# Substitutions in a Minibinder for a DUF433 Domain-Containing Protein

The target was a DUF433 domain-containing protein from the Terrabacteria group.

Target sequence: MTLTVVAETAPLRENDGVMLVGNTRVPLDTVITVFNQGMTAEEIVCRYPSLNLADVYGTISFYLNHQEEVEIYLEKRRRQSQEIRVMNQTRFDSKVLRDRLLARKTDY

Starting binder sequence: PSLREIAFKYMEKVKKETNPKKYLNLVEDMVDFILDVFGDQYDEKFERKIGQMIEALDDFGLGDIEEKELEAAFERILNQ

Here is the predicted structure of the unmutated complex.
Amino acid sequence: MTLTVVAETAPLRENDGVMLVGNTRVPLDTVITVFNQGMTAEEIVCRYPSLNLADVYGTISFYLNHQEEVEIYLEKRRRQSQEIRVMNQTRFDSKVLRDRLLARKTDY
Amino acid sequence: PSLREIAFKYMEKVKKETNPKKYLNLVEDMVDFILDVFGDQYDEKFERKIGQMIEALDDFGLGDIEEKELEAAFERILNQ
Repeated sequence: MTLTVVAETAPLRENDGVMLVGNTRVPLDTVITVFNQGMTAEEIVCRYPSLNLADVYGTISFYLNHQEEVEIYLEKRRRQSQEIRVMNQTRFDSKVLRDRLLARKTDY
Repeated sequence: PSLREIAFKYMEKVKKETNPKKYLNLVEDMVDFILDVFGDQYDEKFERKIGQMIEALDDFGLGDIEEKELEAAFERILNQ
């Protein structure tokens, strides 16, 4: 019996337009961000304990081999994340919360 | 119910929710419930606690933090 060499697929899955690492809720975005900040794969697993080390290395390998594609995806993700944060800032800013409270007190 | 009880009830709900629109509705429901119960206690410190919890829920929904970090953030906020 000899070692058989096969191509491995990236340990990524799509959920509602978001690429996730392995079977976790950890996005590709998160892993690549901290990797580019200088974290090792081992440090990434310490920071995000739901990840396994093989999936982190597989994710980094995919990124390094497909940087242009991944950077395009990440830019789209940054815009989507900013949109969500702006929407929540609008819904829950202090003036809106105070107005909702005042409406409750005068509604009798 | 206490503020802590409401906050952890909704934290458990968002852990199970993957749909972004339903996730945002859960956060809205939590805020409405808190305002219904604690509206008479509303001040700047209370408003800041609500804002901090919403920020932590945004971070979790976007995948920037995991469950243990969300729990730790809520504990810190509620113990202020």

All structures and binding changes described here were predicted by computation, not observed in experiments.

(1) The first candidate changed the binder from E to M at position 28 and from E to S at position 66. Predicted binding was reduced. E28 had lain against target F92 and formed a salt bridge with target R100, while E66 had touched target V26 and Y48 and hydrogen-bonded to S50. Methionine has no charge and serine has little reach, so either could have mattered, but the candidate could not be placed reliably. The starting sequence remained the working design.

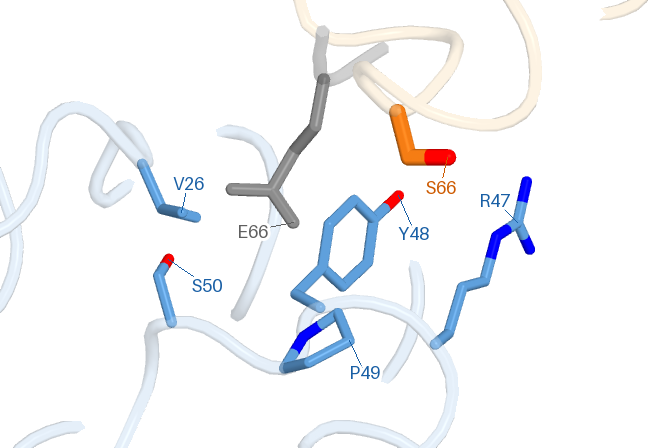
E to S at position 66 near target V26, Y48 and S50, with the old side chain gray, the new one orange and target residues blue. Dashes in these pictures mark polar contacts in a single prediction; the discussion ignores those that don't recur across predictions.

(2) With D to N at position 40 and E to Y at position 66, the modelled interaction got weaker. Binder D40 had only grazed target K105, whereas E66 had a hydrogen-bonding partner in target S50. Both substitutions removed a negative charge, and tyrosine added bulk. No dependable binding arrangement emerged to show which mattered.

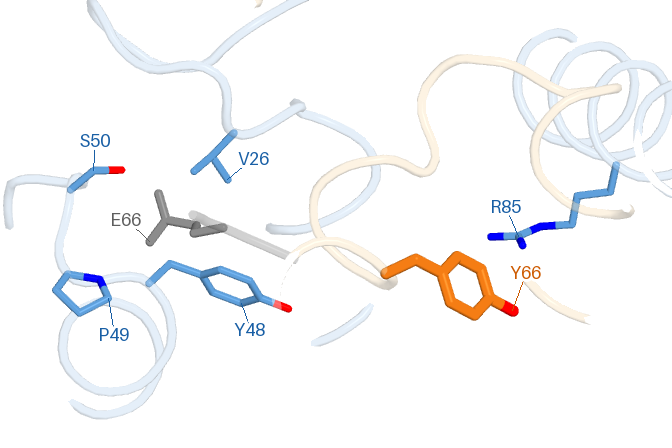
E to Y at position 66, overlaid on the earlier pose near target V26, Y48 and S50.

(3) Combining E to I at position 28 with L to W at position 35 reduced predicted binding. Isoleucine could not replace the salt bridge to target R100, and tryptophan may have been too large where leucine had rested on target R100 and R104. Both explanations were tentative, since the binder's position was uncertain.

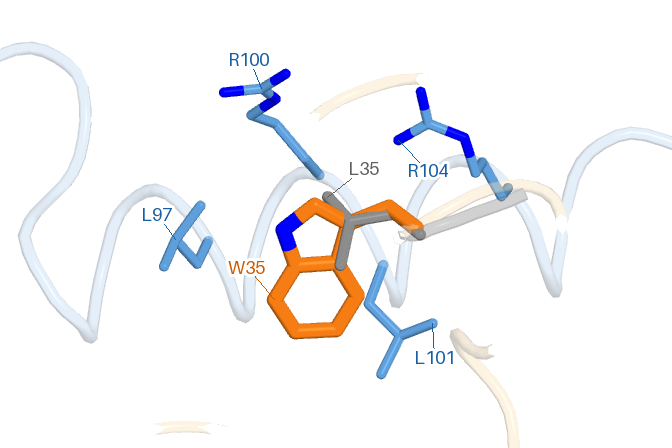
L to W at position 35, overlaid on the earlier pose near target L97, R100 and R104.

(4) After L to D at position 35 and D to Q at position 58, predicted binding was essentially unchanged. Binder D35 still touched target R104 and replaced leucine's packing on R100 with a salt bridge. Binder Q58 kept the hydrogen bond to target N88 and also reached R85, but the salt bridge from binder D59 to that arginine disappeared. Gains and losses apparently balanced, and the pair was not kept.

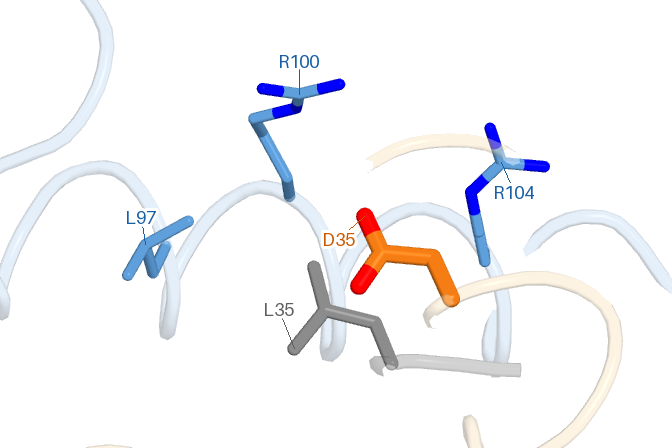
L to D at position 35 beside target L97, R100 and R104.

(5) The next candidate carried Y to H at position 42 and I to R at position 50, and its modelled interaction was weaker. Binder Y42 had covered target L97, R98 and L101, and I50 had lightly touched L97. A smaller, more polar ring and a new positive charge may have suited this greasy, arginine-flanked patch poorly, although no trustworthy pose was found.

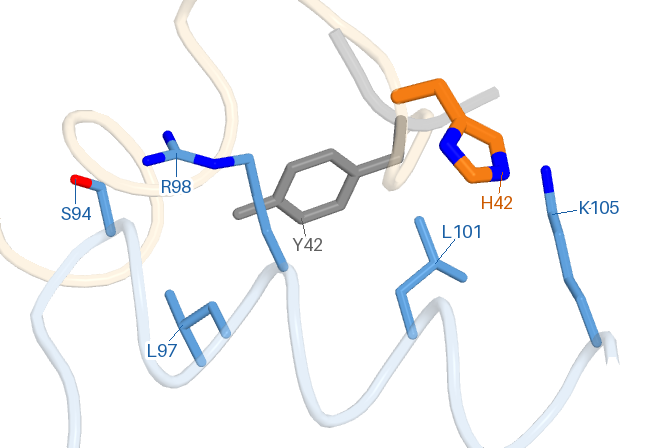
Y to H at position 42, overlaid on the earlier pose near target L97, R98 and L101.

(6) F to E at position 33, together with V to E at position 37, greatly improved predicted binding. Neither position on the binder's second helix touched the target consistently, before or after. Elsewhere, binder L24 gained packing on target M87 and a backbone hydrogen bond with R91, and binder I54 reached target N88. The glutamates may have shifted the helix or complemented the target's many arginines from a distance, but their separate effects were unknown. This became the working design.

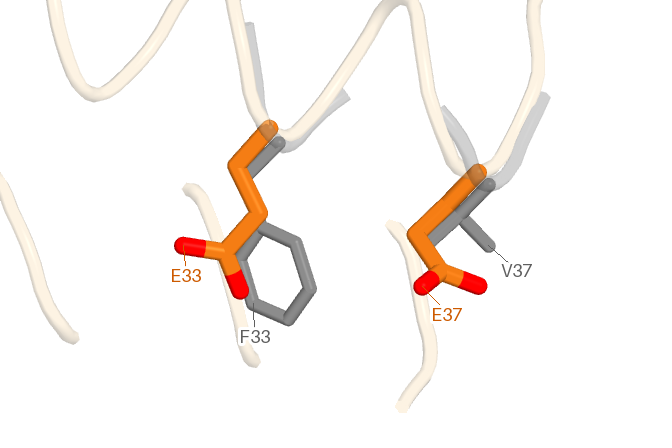
F to E at position 33 and V to E at position 37, with no target residue near enough to draw.

(7) Predicted binding was reduced by L to T at position 24 with E to S at position 66. Leucine had packed against target I84 and M87, whereas threonine only brushed I84, N88 and R91. Serine lay against target R47 and Y48 but lacked glutamate's hydrogen bonds to the side chain and backbone of S50. Both replacements were probably too short for their partners.

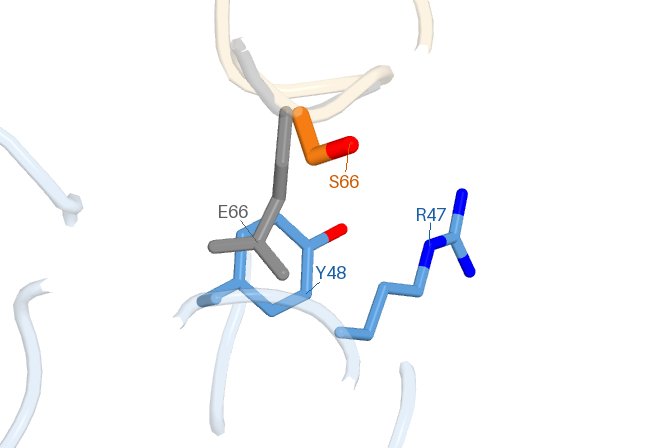
E to S at position 66 near target R47 and Y48, with the old binder overlaid on the new pose.

(8) A lone substitution, F to M at position 46, made the modelled interaction stronger. Neither side chain, on the binder's third helix, made lasting contact with the target, so the contacts did not explain the gain. Flexible methionine may have fitted better within the binder itself. The substitution joined the working design.

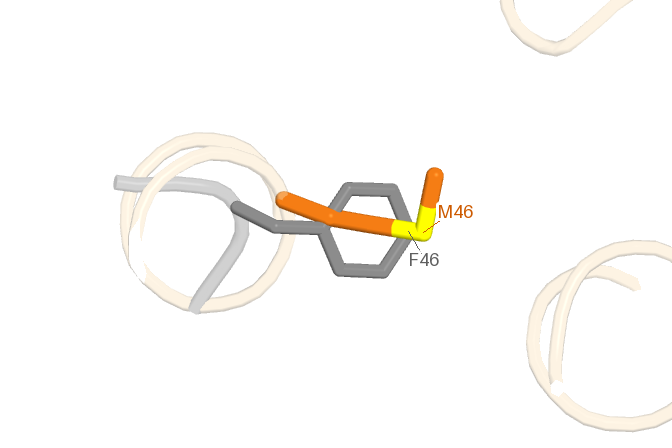
F to M at position 46, with no target residue near enough to draw.

(9) When Y to I at position 23 accompanied E to V at position 66, predicted binding was sharply reduced. Position 23 lost its light touch on target I84. Valine still rested on target Y48, but its nonpolar side chain could not hydrogen-bond to S50, a plausible cost. Contacts around binder E17, T18 and P20 also rearranged, so the cause was not isolated.

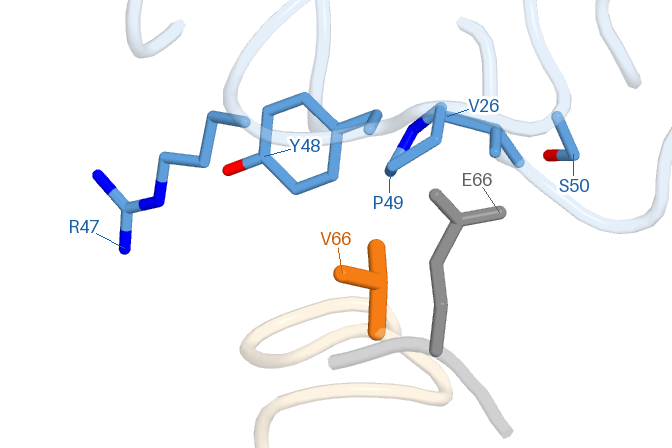
E to V at position 66 near target V26, Y48 and S50.

(10) On its own, E to K at position 47 made the modelled interaction much weaker. Binder E47 had touched target S94 and formed a salt bridge with R98. The candidate had no reliable pose, but reversing the charge next to that arginine would be expected to turn attraction into repulsion.

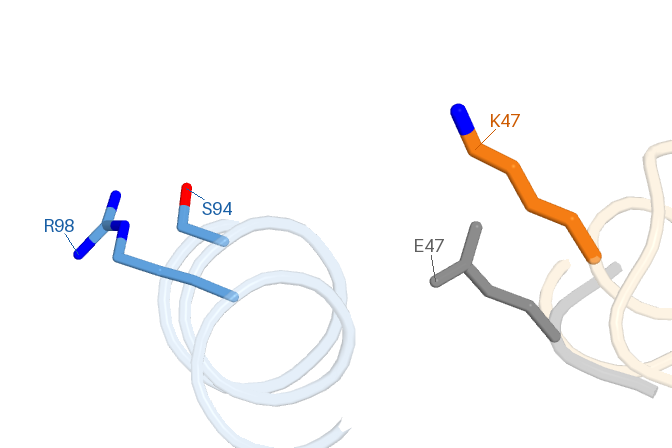
E to K at position 47 near target S94 and R98.

(11) I to E at position 65 greatly reduced predicted binding. This binder loop residue went from grazing target R47 to packing on Y48, which did not explain the loss. Farther away, binder E17 lost its backbone hydrogen bond with target R25 and approached the like-charged target D16. Isoleucine may have helped hold the binder in shape, and added negative charge was evidently not favorable everywhere.

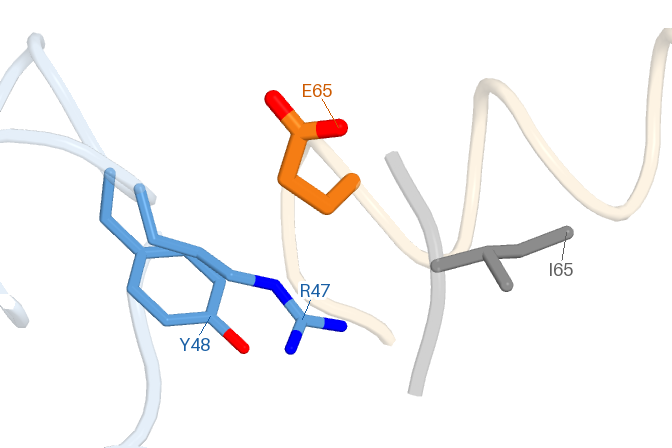
I to E at position 65 beside target R47 and Y48.

(12) The modelled interaction became far weaker with K to E at position 21 and E to D at position 66. Binder K21 had hydrogen-bonded to the backbone of target D16, a role glutamate could not readily fill. Aspartate preserved the charge at position 66 but shortened its reach toward target S50. With the placement unresolved, neither explanation could be checked.

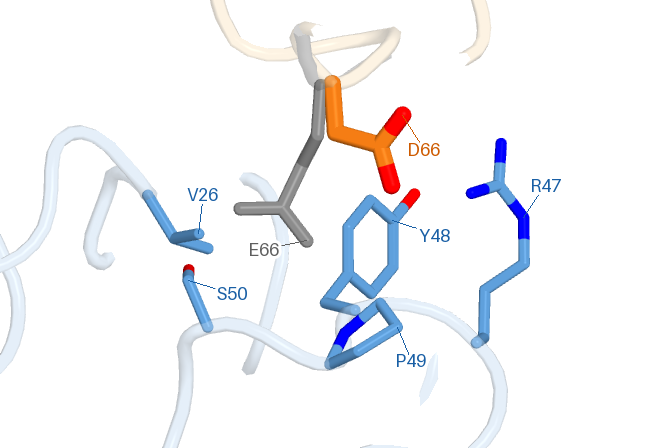
E to D at position 66, overlaid on the earlier pose near target V26, Y48 and S50.

(13) For L to E at position 24, predicted binding was greatly reduced. Glutamate formed a salt bridge with target R91 but gave up leucine's packing on I84 and M87 and its backbone hydrogen bond with R91. Like the earlier threonine, it suggested that this spot needed a sizeable hydrophobic side chain, for which an ion pair was a poor exchange.

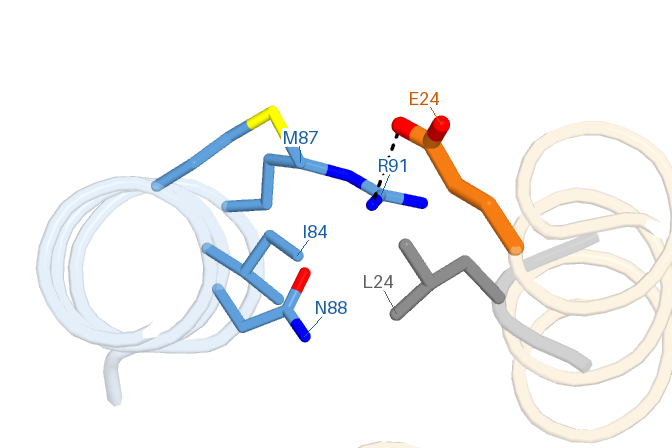
L to E at position 24 among target I84, M87, N88 and R91.

(14) Changing E to Y at position 47 left the modelled interaction much weaker. Tyrosine removed the charge that had paired with target R98 and put a large ring beside S94. Bulk may have contributed as well as lost charge, but the binder's placement was too uncertain to tell.

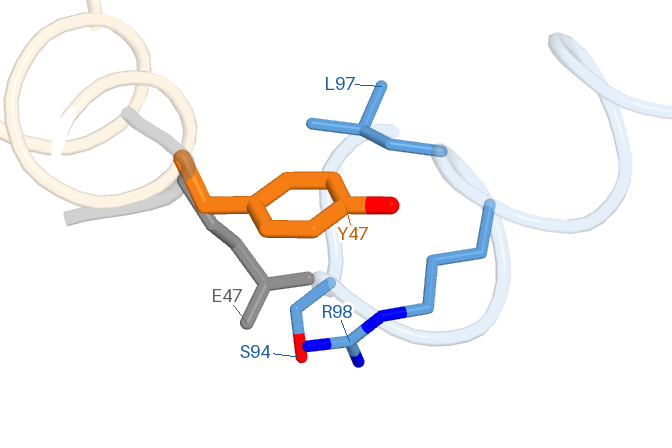
E to Y at position 47 near target S94, L97 and R98.

(15) With P to D at position 20 and G to F at position 61, predicted binding improved. Proline had touched target N15 and V18, whereas aspartate lay against target I84, as binder Y23 now did too. Phenylalanine just reached target R25, where glycine had made no steady contact. Aspartate often suits the start of a helix, and replacing glycine can steady one, so either might have helped. Both entered the working design.

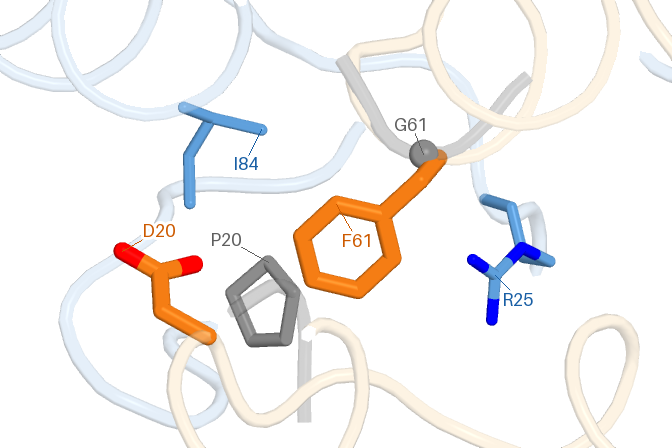
P to D at position 20 and G to F at position 61 near target I84 and R25, with the old binder overlaid on the new pose.

(16) Y to L at position 42, paired with E to D at position 66, greatly reduced predicted binding. Leucine maintained contact with target L101 and added R98. Aspartate kept only target Y48, losing V26 and the hydrogen bonds to S50. The shortened acid was the likelier cause, although the loss of the aromatic ring could not be excluded.

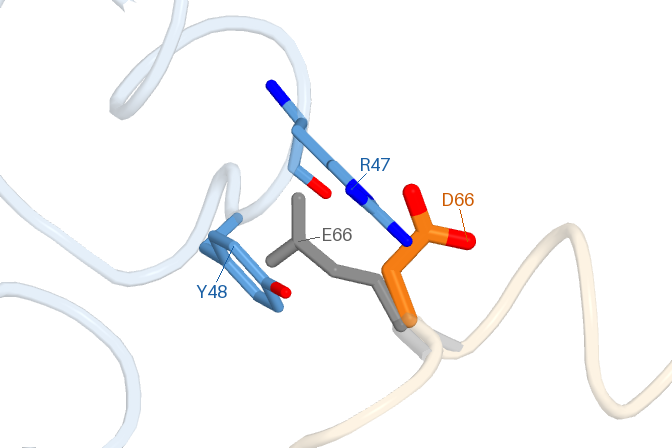
E to D at position 66 near target R47 and Y48, with the old binder overlaid on the new pose.

(17) D to Y at position 36 and E to H at position 47 left predicted binding about the same. Tyrosine exchanged a salt bridge to target R104 for a backbone hydrogen bond. Histidine packed on target D93 and S94 without glutamate's hydrogen bond to S94. Binder L35 moved from target R100 and R104 onto L101, perhaps compensating. Position 47 thus did not strictly require an acid in this setting, but the pair was not adopted.

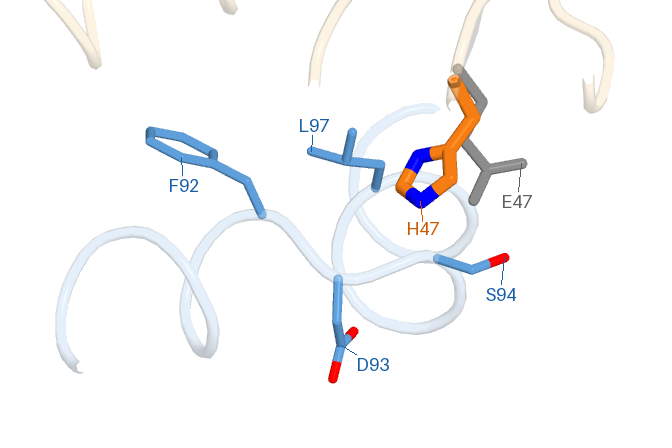
E to H at position 47 near target D93, S94 and L97.

(18) The modelled interaction was essentially unchanged by Y to W at position 42. Tryptophan retained contact with target L101 and extended to L97, while binder E47 shifted from target S94 toward R98. The patch seemed to accommodate a larger ring without rewarding it, and tyrosine was retained.

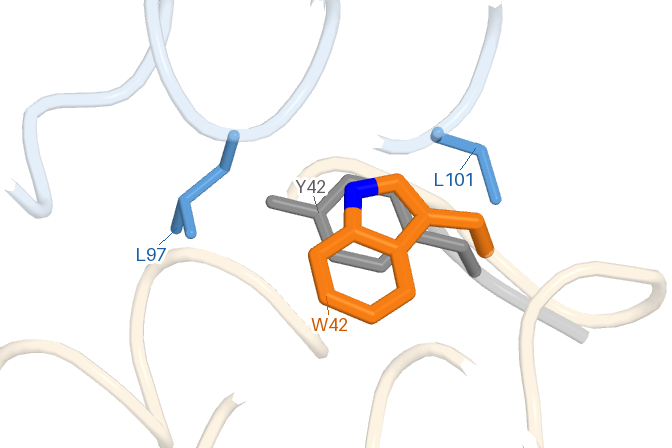
Y to W at position 42 beside target L97 and L101.

Candidate 15 was the best design overall, with greatly improved predicted binding over the start. It carried P to D at position 20, F to E at position 33, V to E at position 37, F to M at position 46 and G to F at position 61.

Final binder sequence: PSLREIAFKYMEKVKKETNDKKYLNLVEDMVDEILDEFGDQYDEKMERKIGQMIEALDDFFLGDIEEKELEAAFERILNQ

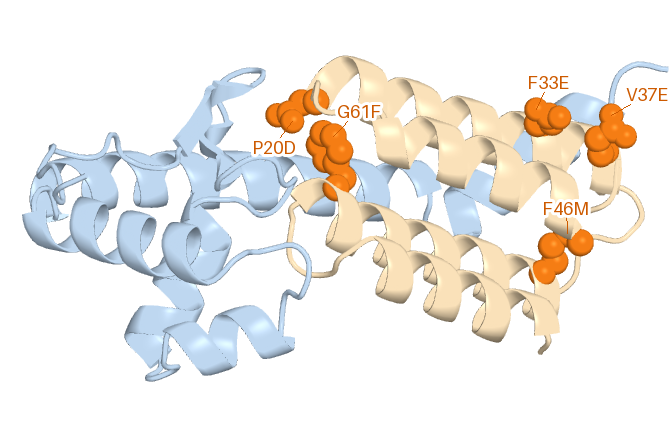
The final complex, with the target pale blue, the binder pale orange and side chains that differ from the start as orange spheres.

For this target, the predictions favored hydrophobic packing bordered by well-placed acids. Binder L24 supplied nonpolar bulk against target I84 and M87, binder V27, V31 and I54 covered target F92, and either tyrosine or tryptophan at position 42 suited target L101. Binder E28, D32 and D36 paired with target R91, R100 and R104, binder D59 and D64 with target R85, and binder E69 with target R47, though none of these acids was tested alone. Glutamate appeared to have the right reach at position 66 for target S50: every candidate replacing it had reduced predicted binding, although each carried a second substitution.

The predictions argued against short or charged residues at position 24, lysine or tyrosine at position 47, and glutamate at position 65. They favored keeping the main contacts intact and varying positions at the edge of the interface or outside it, where all the retained substitutions lay.